The target is Antitermination protein Q.

Target sequence: MRDIQMVLNQWGAWASEGNSDVDWAPIAAGFKGLVPSTRKTRAQCCDDDGFAIDAAVLRLKKYNPYYFQLIVMHYIKASALRAMGTKLGISHNEVSKRLQAAEGFIEGVLAVSGVTLELDKCVQKEIINKVA

Starting minibinder sequence: SSDEEKMARARELAKKFGRRLSEMSGKDERSIANALWRNMRTTFLLYLAGMSLEEARELARKLGEGLFRKVLGYVDEELLDEAVDRFMEIVKS

Predicted starting complex, target first:
Amino acid sequence: MRDIQMVLNQWGAWASEGNSDVDWAPIAAGFKGLVPSTRKTRAQCCDDDGFAIDAAVLRLKKYNPYYFQLIVMHYIKASALRAMGTKLGISHNEVSKRLQAAEGFIEGVLAVSGVTLELDKCVQKEIINKVA
Amino acid sequence: SSDEEKMARARELAKKFGRRLSEMSGKDERSIANALWRNMRTTFLLYLAGMSLEEARELARKLGEGLFRKVLGYVDEELLDEAVDRFMEIVKS
Repeated sequence: MRDIQMVLNQWGAWASEGNSDVDWAPIAAGFKGLVPSTRKTRAQCCDDDGFAIDAAVLRLKKYNPYYFQLIVMHYIKASALRAMGTKLGISHNEVSKRLQAAEGFIEGVLAVSGVTLELDKCVQKEIINKVA
Repeated sequence: SSDEEKMARARELAKKFGRRLSEMSGKDERSIANALWRNMRTTFLLYLAGMSLEEARELARKLGEGLFRKVLGYVDEELLDEAVDRFMEIVKS
């Protein structure tokens, strides 16, 4: 089972933090984590995962542009739910409800499209290392 | 379809300026083009989510300045202005 919030957090970090600290040498994936740290660094997805998630997010935009706006505000602009509610004129509980619906849509698109992310491999390794 | 067409045009633009920056720096063309395209894509997503054209232009320029400094060690103002103008033409189209 994919943790869509973790996926979108890494996508958002990749879309925002990687772009503001452009690595001139993304020749090897290992250099992406060496960006100067004048900003808070979050774990970032790789480029291939980011592009795949972009496609699902654009499908959300076609379905519901308001849900798309929430995804970008929360995961790329890192806006808190309360700030989003103030800007949109709705309660933060309603923002949370709508954001969860948007997240579910994206998760559904990824699932039915058969998308495999590099992120999925890391989660599976952690699960295998633990005994239930 | 219009968003997908704009994304494809932005990718071609990134390849064009990636080649120019690679020729000027001796650094890997594909890596530079991918960085440019990632910057353009993020800016376009923010614009689609409600960022103004003025804000999108300012962001594109800021990200471009960062890339130029990383790749060249300086900012070629005329080349940066050209790249930003060409990208904003795609955004507005």

Every structure and outcome described here is a computational prediction, and none has been measured.

What does L63→T do in the binder's third helix?

It gives a better predicted binder and is carried forward. L63 rests against the target's N19, whereas the smaller, more polar threonine has no lasting partner. The binder shifts, and its R38 loses a hydrogen bond to the backbone of target G18, while its R41 and L46 lose touch with target F51 and I76, respectively. These losses do not explain the improvement.

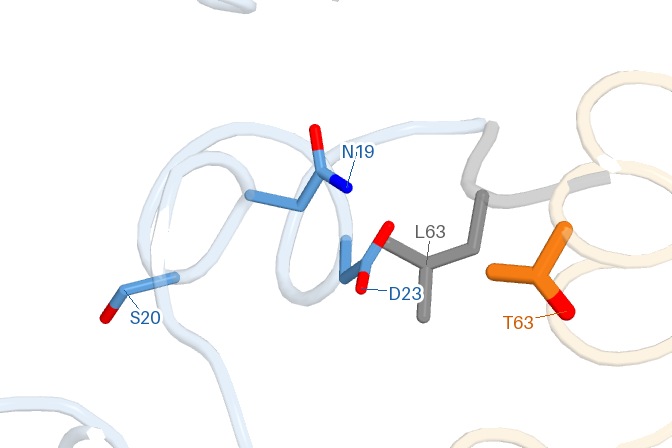
Binder edit L63→T is shown with the old side chain in gray, the new one in orange, and target residues N19, S20 and D23 in blue. The close-ups each come from a single predicted structure, whose polar contacts are dashed; a bond that most other predictions lack is treated as absent in the text.

How does W37→R, in the binder's second helix, fare?

The modelled interaction gets stronger, and the edit joins the best design so far. The tryptophan lies against target W14 and F51, and the arginine keeps only F51. Elsewhere, binder T42 and T63 both come to touch target I27. Arginine's long, flexible chain can lie along an aromatic ring, so it may preserve the useful contact while letting the binder settle differently.

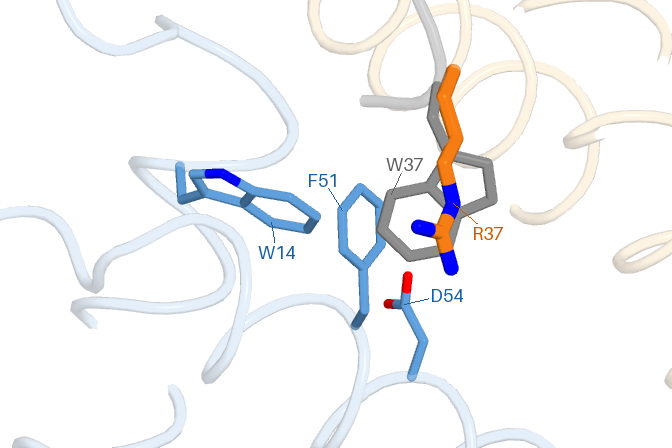
Binder edit W37→R is shown with target W14, F51 and D54.

What happens with L45→F in the second helix and D85→E in the fourth?

The pair is computed to be favorable, and both edits are kept. Binder L45 touches target W11 and F68, and phenylalanine retains these while also reaching D54, V57 and L58. Binder T42 loses its packing against target A15 and I27, and position 85 has no stable target contact before or after. A larger ring filling a mostly hydrophobic patch is the likely explanation, although neither edit is tested alone.

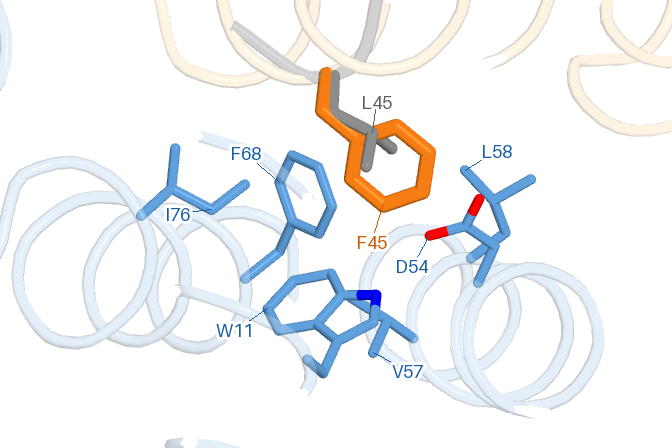
Binder edit L45→F is shown with target W11, D54, V57, L58, F68 and I76.

What comes of combining R37→F with T63→P?

This variant is a poorer predicted binder than the best design so far and is set aside. Phenylalanine at 37 meets target F51, just as arginine does. Binder T63, which by now sits against target G30 and F31, becomes a proline that only grazes A25. That lost packing could matter, but this comparison cannot separate the two edits.

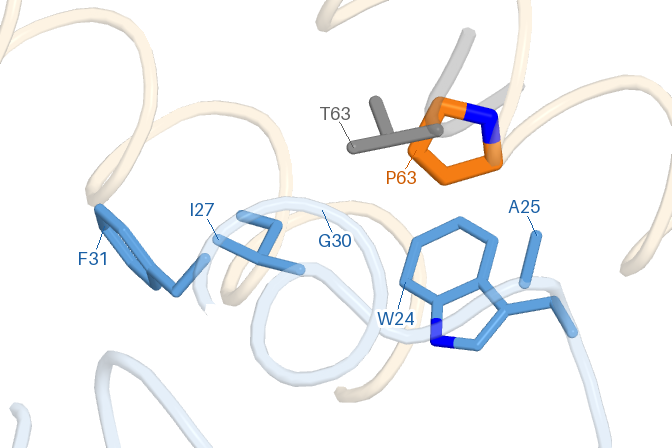
Binder edit T63→P is shown with target W24, A25, I27, G30 and F31.

And T63→P by itself?

It is expected to hurt, so threonine stays. Proline trades target G30 and F31 for I27. Binder R30 gains a salt bridge with target D48, and binder K70 meets target D23, without making up the difference. Proline lacks a backbone amide hydrogen and can disturb a helix, which may be a cost in this setting.

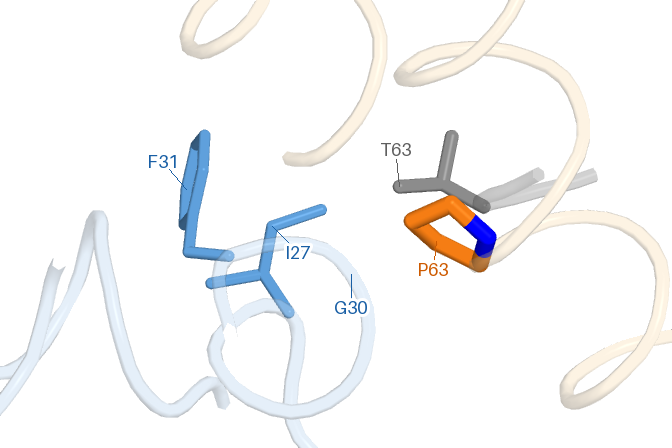
Binder edit T63→P is shown with target I27, G30 and F31.

What if T63→P is paired with A8→V in the first helix?

The modelled interaction gets weaker, and neither edit is kept. Binder position 8 makes no sustained target contact as alanine or valine. The binder moves, and P63 gives up threonine's contacts with target G30 and F31 without finding others. Since the proline alone is also unfavorable, little can be concluded about the valine.

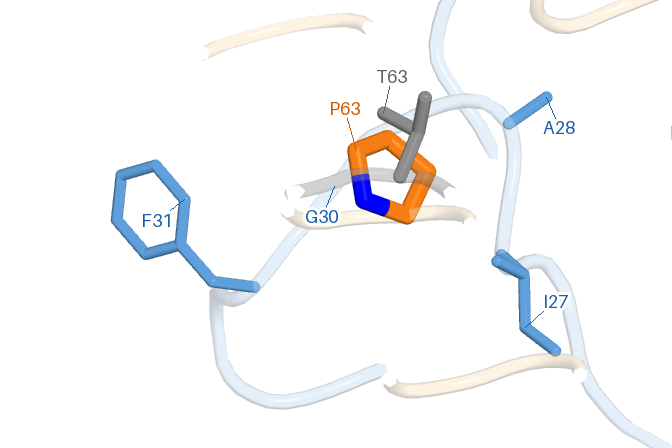
Binder edit T63→P is shown with target I27, A28, G30 and F31.

How do E4→D in the first helix and L46→S in the second work out?

Together they make a much poorer predicted binder and are dropped. Binder position 4 only brushes target L58 with either acidic side chain. L46, however, nestles against target L34 and K77, while serine holds on to neither, and the binder shifts. Losing a hydrophobic side chain from the interface is the more plausible cause, though the edits are not separated.

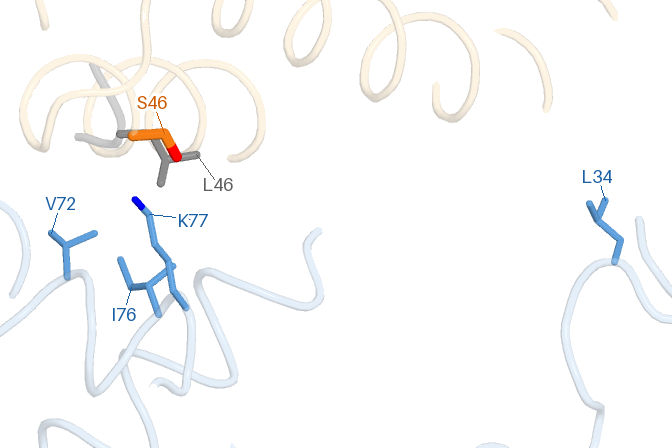
Binder edit L46→S is shown with target L34, V72, I76 and K77.

What is the effect of G66→V in the third helix?

Predicted binding is essentially unchanged, and the best design so far keeps its glycine. Neither residue engages the target consistently, so the added hydrophobic bulk appears to be tolerated without finding a use.

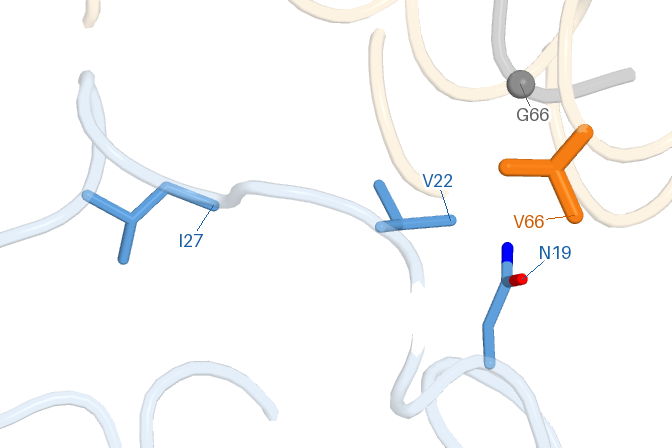
Binder edit G66→V is shown with target N19, V22 and I27.

What about G18→A in the binder's first helix?

The edit is computed to be unfavorable and is left behind. This binder position has no persistent target contact with either residue, so the contacts offer no explanation. Alanine usually suits a helix better than glycine, but its methyl group might crowd the binder's own fold here.

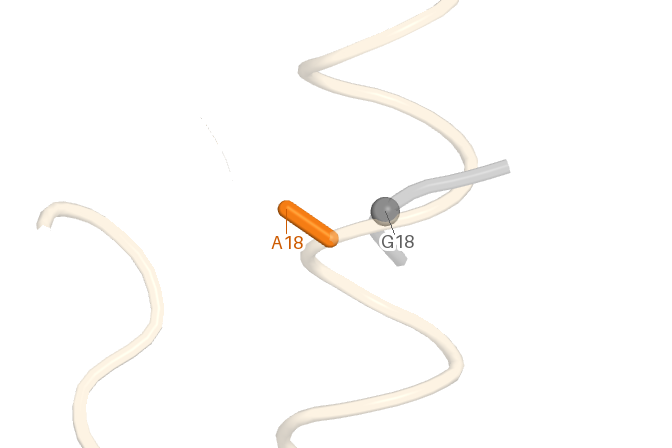
Binder edit G18→A is shown, with no target residue close enough to be drawn.

How does the design respond to K92→E, near the end of its fourth helix?

The modelled interaction stays about the same, and the edit is not adopted. Both lysine and glutamate lie away from the target, which probably explains why reversing the charge matters so little.

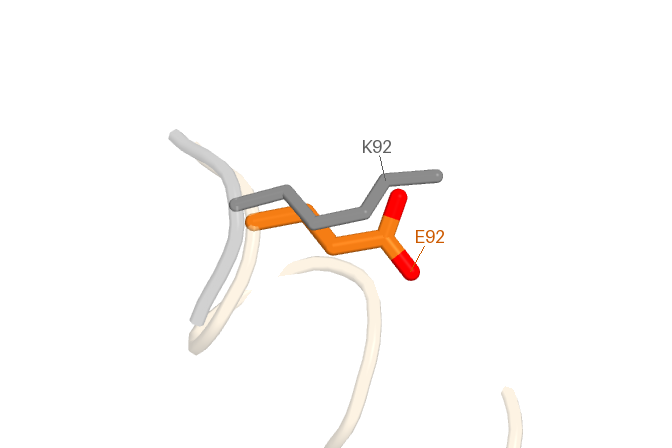
Binder edit K92→E is shown, with no target residue near enough to appear.

What do T42→I in the second helix and G66→E in the third do together?

They are expected to hurt considerably, and both are discarded. Binder T42 forms a hydrogen bond with the backbone of target A15 and leans on F31. Isoleucine has no hydroxyl to make that bond and touches target I76 instead. Meanwhile, binder E66 brings a charged side chain against the target's hydrophobic I27. Either change could be costly, and the harmless valine at 66 says little about a glutamate there.

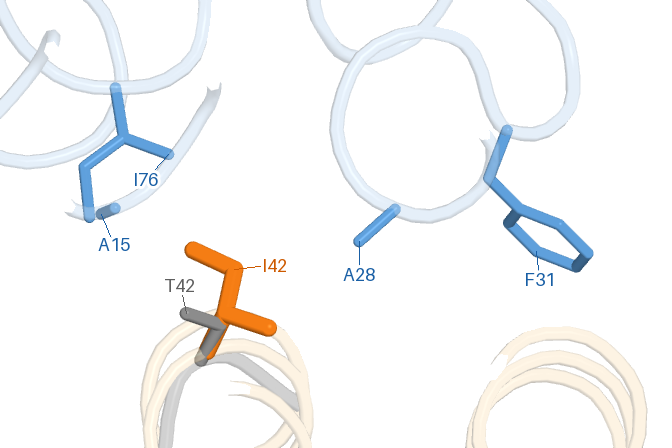
Binder edit T42→I is shown with target A15, A28, F31 and I76.

Where do D3→Q in the first helix and A35→I in the second lead?

The result is a far poorer predicted binder, and it is not kept. In the best design so far, binder D3 lies against target K61 and forms a salt bridge with it, while binder A35 lightly touches target W24. The variant cannot be placed reliably on the target, so its contacts are unknown. Glutamine removes the charge needed for the salt bridge, and isoleucine adds branched bulk where there may be little room; either or both could be responsible.

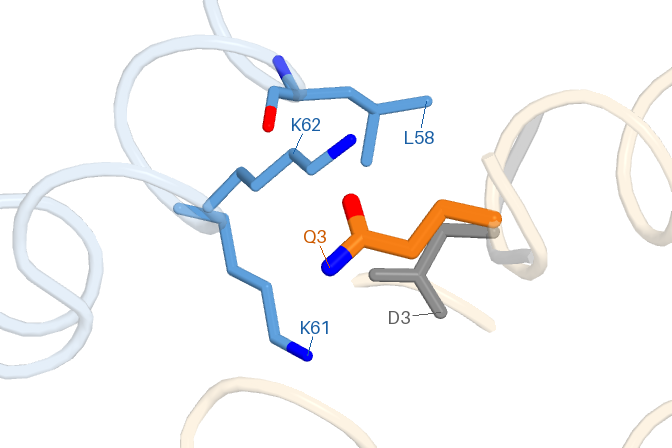
Binder edit D3→Q is shown with target L58, K61 and K62, with the variant laid onto the earlier design's pose.

What does R86→E do in the fourth helix?

It makes no appreciable difference to predicted binding, and arginine remains. Like position 92 on the same binder helix, this site has no regular contact with the target under either charge.

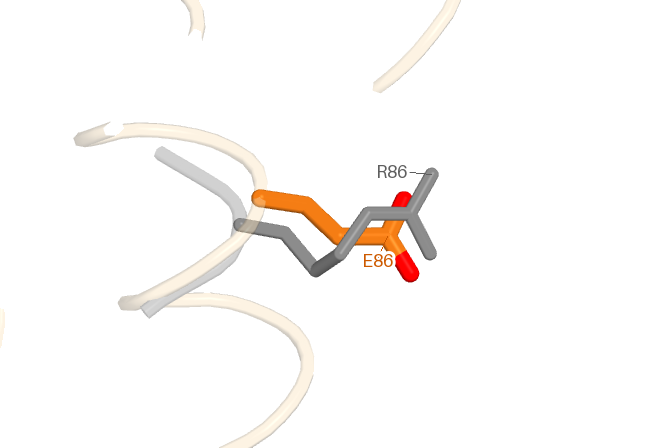
Binder edit R86→E is shown, with no target residue within drawing range.

How does S31→L in the second helix turn out?

The edit is computed to be roughly neutral and is not taken up. Binder S31 only skims target W24, and leucine does the same. A hydrophobic side chain near an aromatic ring seems to offer little unless the two actually pack closely.

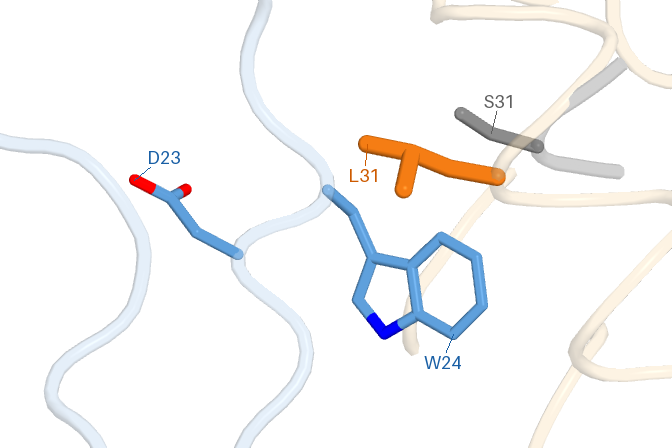
Binder edit S31→L is shown with target D23 and W24.

What happens when R41→T in the second helix accompanies T63→P?

The modelled interaction gets stronger, and both edits enter the best design so far. Binder R41 lies against target W14, F51 and D54 and forms a salt bridge with D54; threonine keeps only the packing against D54. P63 loses the contacts that T63 has with target G30 and F31. The binder shifts, bringing its D3 and E4 against target L58 and its R30 into a salt bridge with target D48.

Because T63→P alone is unfavorable, the gain seems to depend on R41→T, perhaps because a shorter side chain lets the helices seat differently. The threonine is never tested alone, however, and may need the proline. The R30 salt bridge also appears with T63→P alone, so it is not a sufficient explanation.

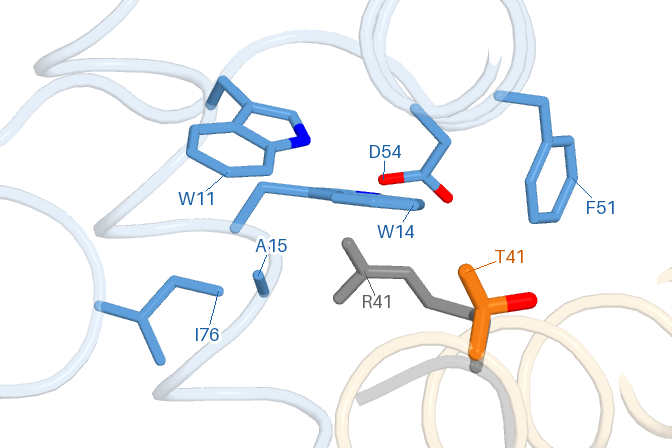
Binder edit R41→T is shown with target W11, W14, A15, F51, D54 and I76.

What follows from T43→N in the second helix?

Predicted binding becomes much weaker, so T43 is retained. The threonine has no steady partner on the target, yet with asparagine the model finds no dependable arrangement of the complex. The contacts do not account for this. Position 43 may help support the binder's fold next to interface residues such as T42.

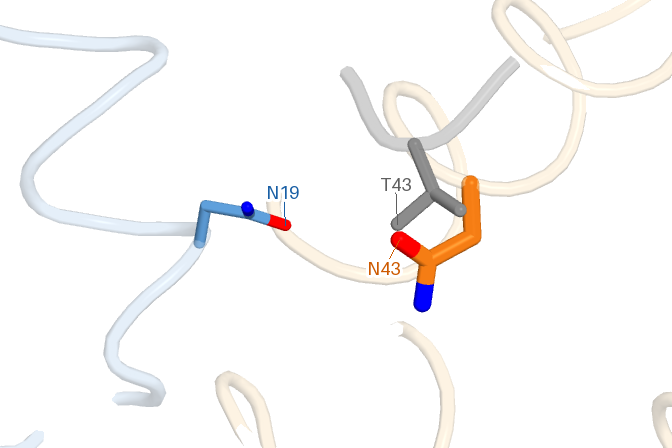
Binder edit T43→N is shown with target N19, with the variant superimposed on the earlier design's pose.

What is the effect of F45→R?

It is computed to be strongly unfavorable, and phenylalanine stays. Arginine still touches target W11 and F68 and forms a salt bridge with D54, but loses V57 and L58. As the binder shifts, its E4 and M7 leave target L58 and its N34 loses a hydrogen bond to target D47, although its R38 gains one to target Q44. The new polar contacts apparently cannot replace a ring seated in this hydrophobic patch.

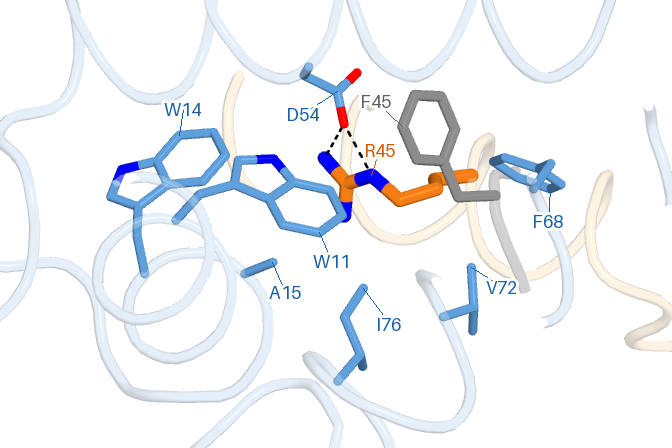
Binder edit F45→R is shown with target W11, W14, A15, D54, F68, V72 and I76.

The best design overall carries W37→R, R41→T, L45→F, L63→P (by way of threonine) and D85→E. It is a far better predicted binder than the starting design, and its interface is modelled with confidence.

Final sequence: SSDEEKMARARELAKKFGRRLSEMSGKDERSIANALRRNMTTTFFLYLAGMSLEEARELARKPGEGLFRKVLGYVDEELLDEAVERFMEIVKS

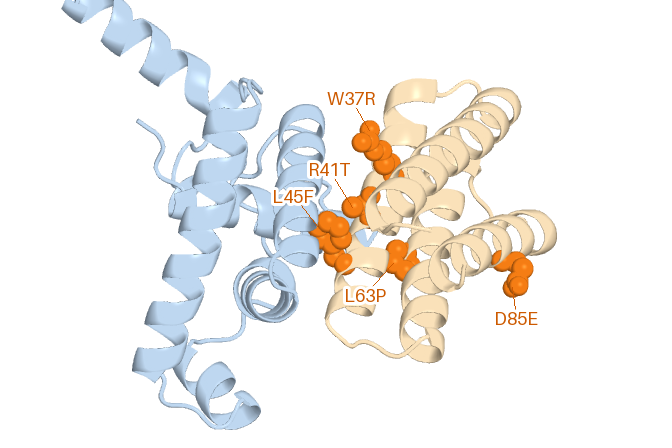
The whole final complex is shown with the target in pale blue, the binder in pale orange, and side chains that differ from the start as orange spheres.

What does this target want from a binder?

The predictions favor an interface carried mainly by the binder's second helix, with an aromatic ring at 45 against target W11, V57, L58 and F68. Around it, they favor hydrophobic side chains: binder L46 against target K77, L48 against K61 and F68, and A49 against Q69 and V72. Binder T42 supplies a small hydroxyl-bearing side chain for the backbone of target A15. Arginine is preferred to tryptophan at 37, beside target F51, and the short threonine at 41 is favored in combination with proline at 63.

Toward the edges, the final model pairs binder D3 with target K61 and binder R30 with target D48 in salt bridges, and binder N34 with target D47 in a hydrogen bond. Binder R38 rests on target W14 and G18, binder D3, E4 and M7 meet target L58, and binder L67 and K70 meet target V22. Most of these contacts are not tested individually.

The predictions argue against arginine at 45, and against G18→A and T43→N in the binder even though those sites lack stable target contacts. Less certainly, since the edits come in pairs, they discourage removing the charge at 3, the hydroxyl at 42 or the hydrophobic bulk at 46. Charge reversals at 86 and 92, and the larger hydrophobic residues tried at 31 and 66, bring no predicted benefit.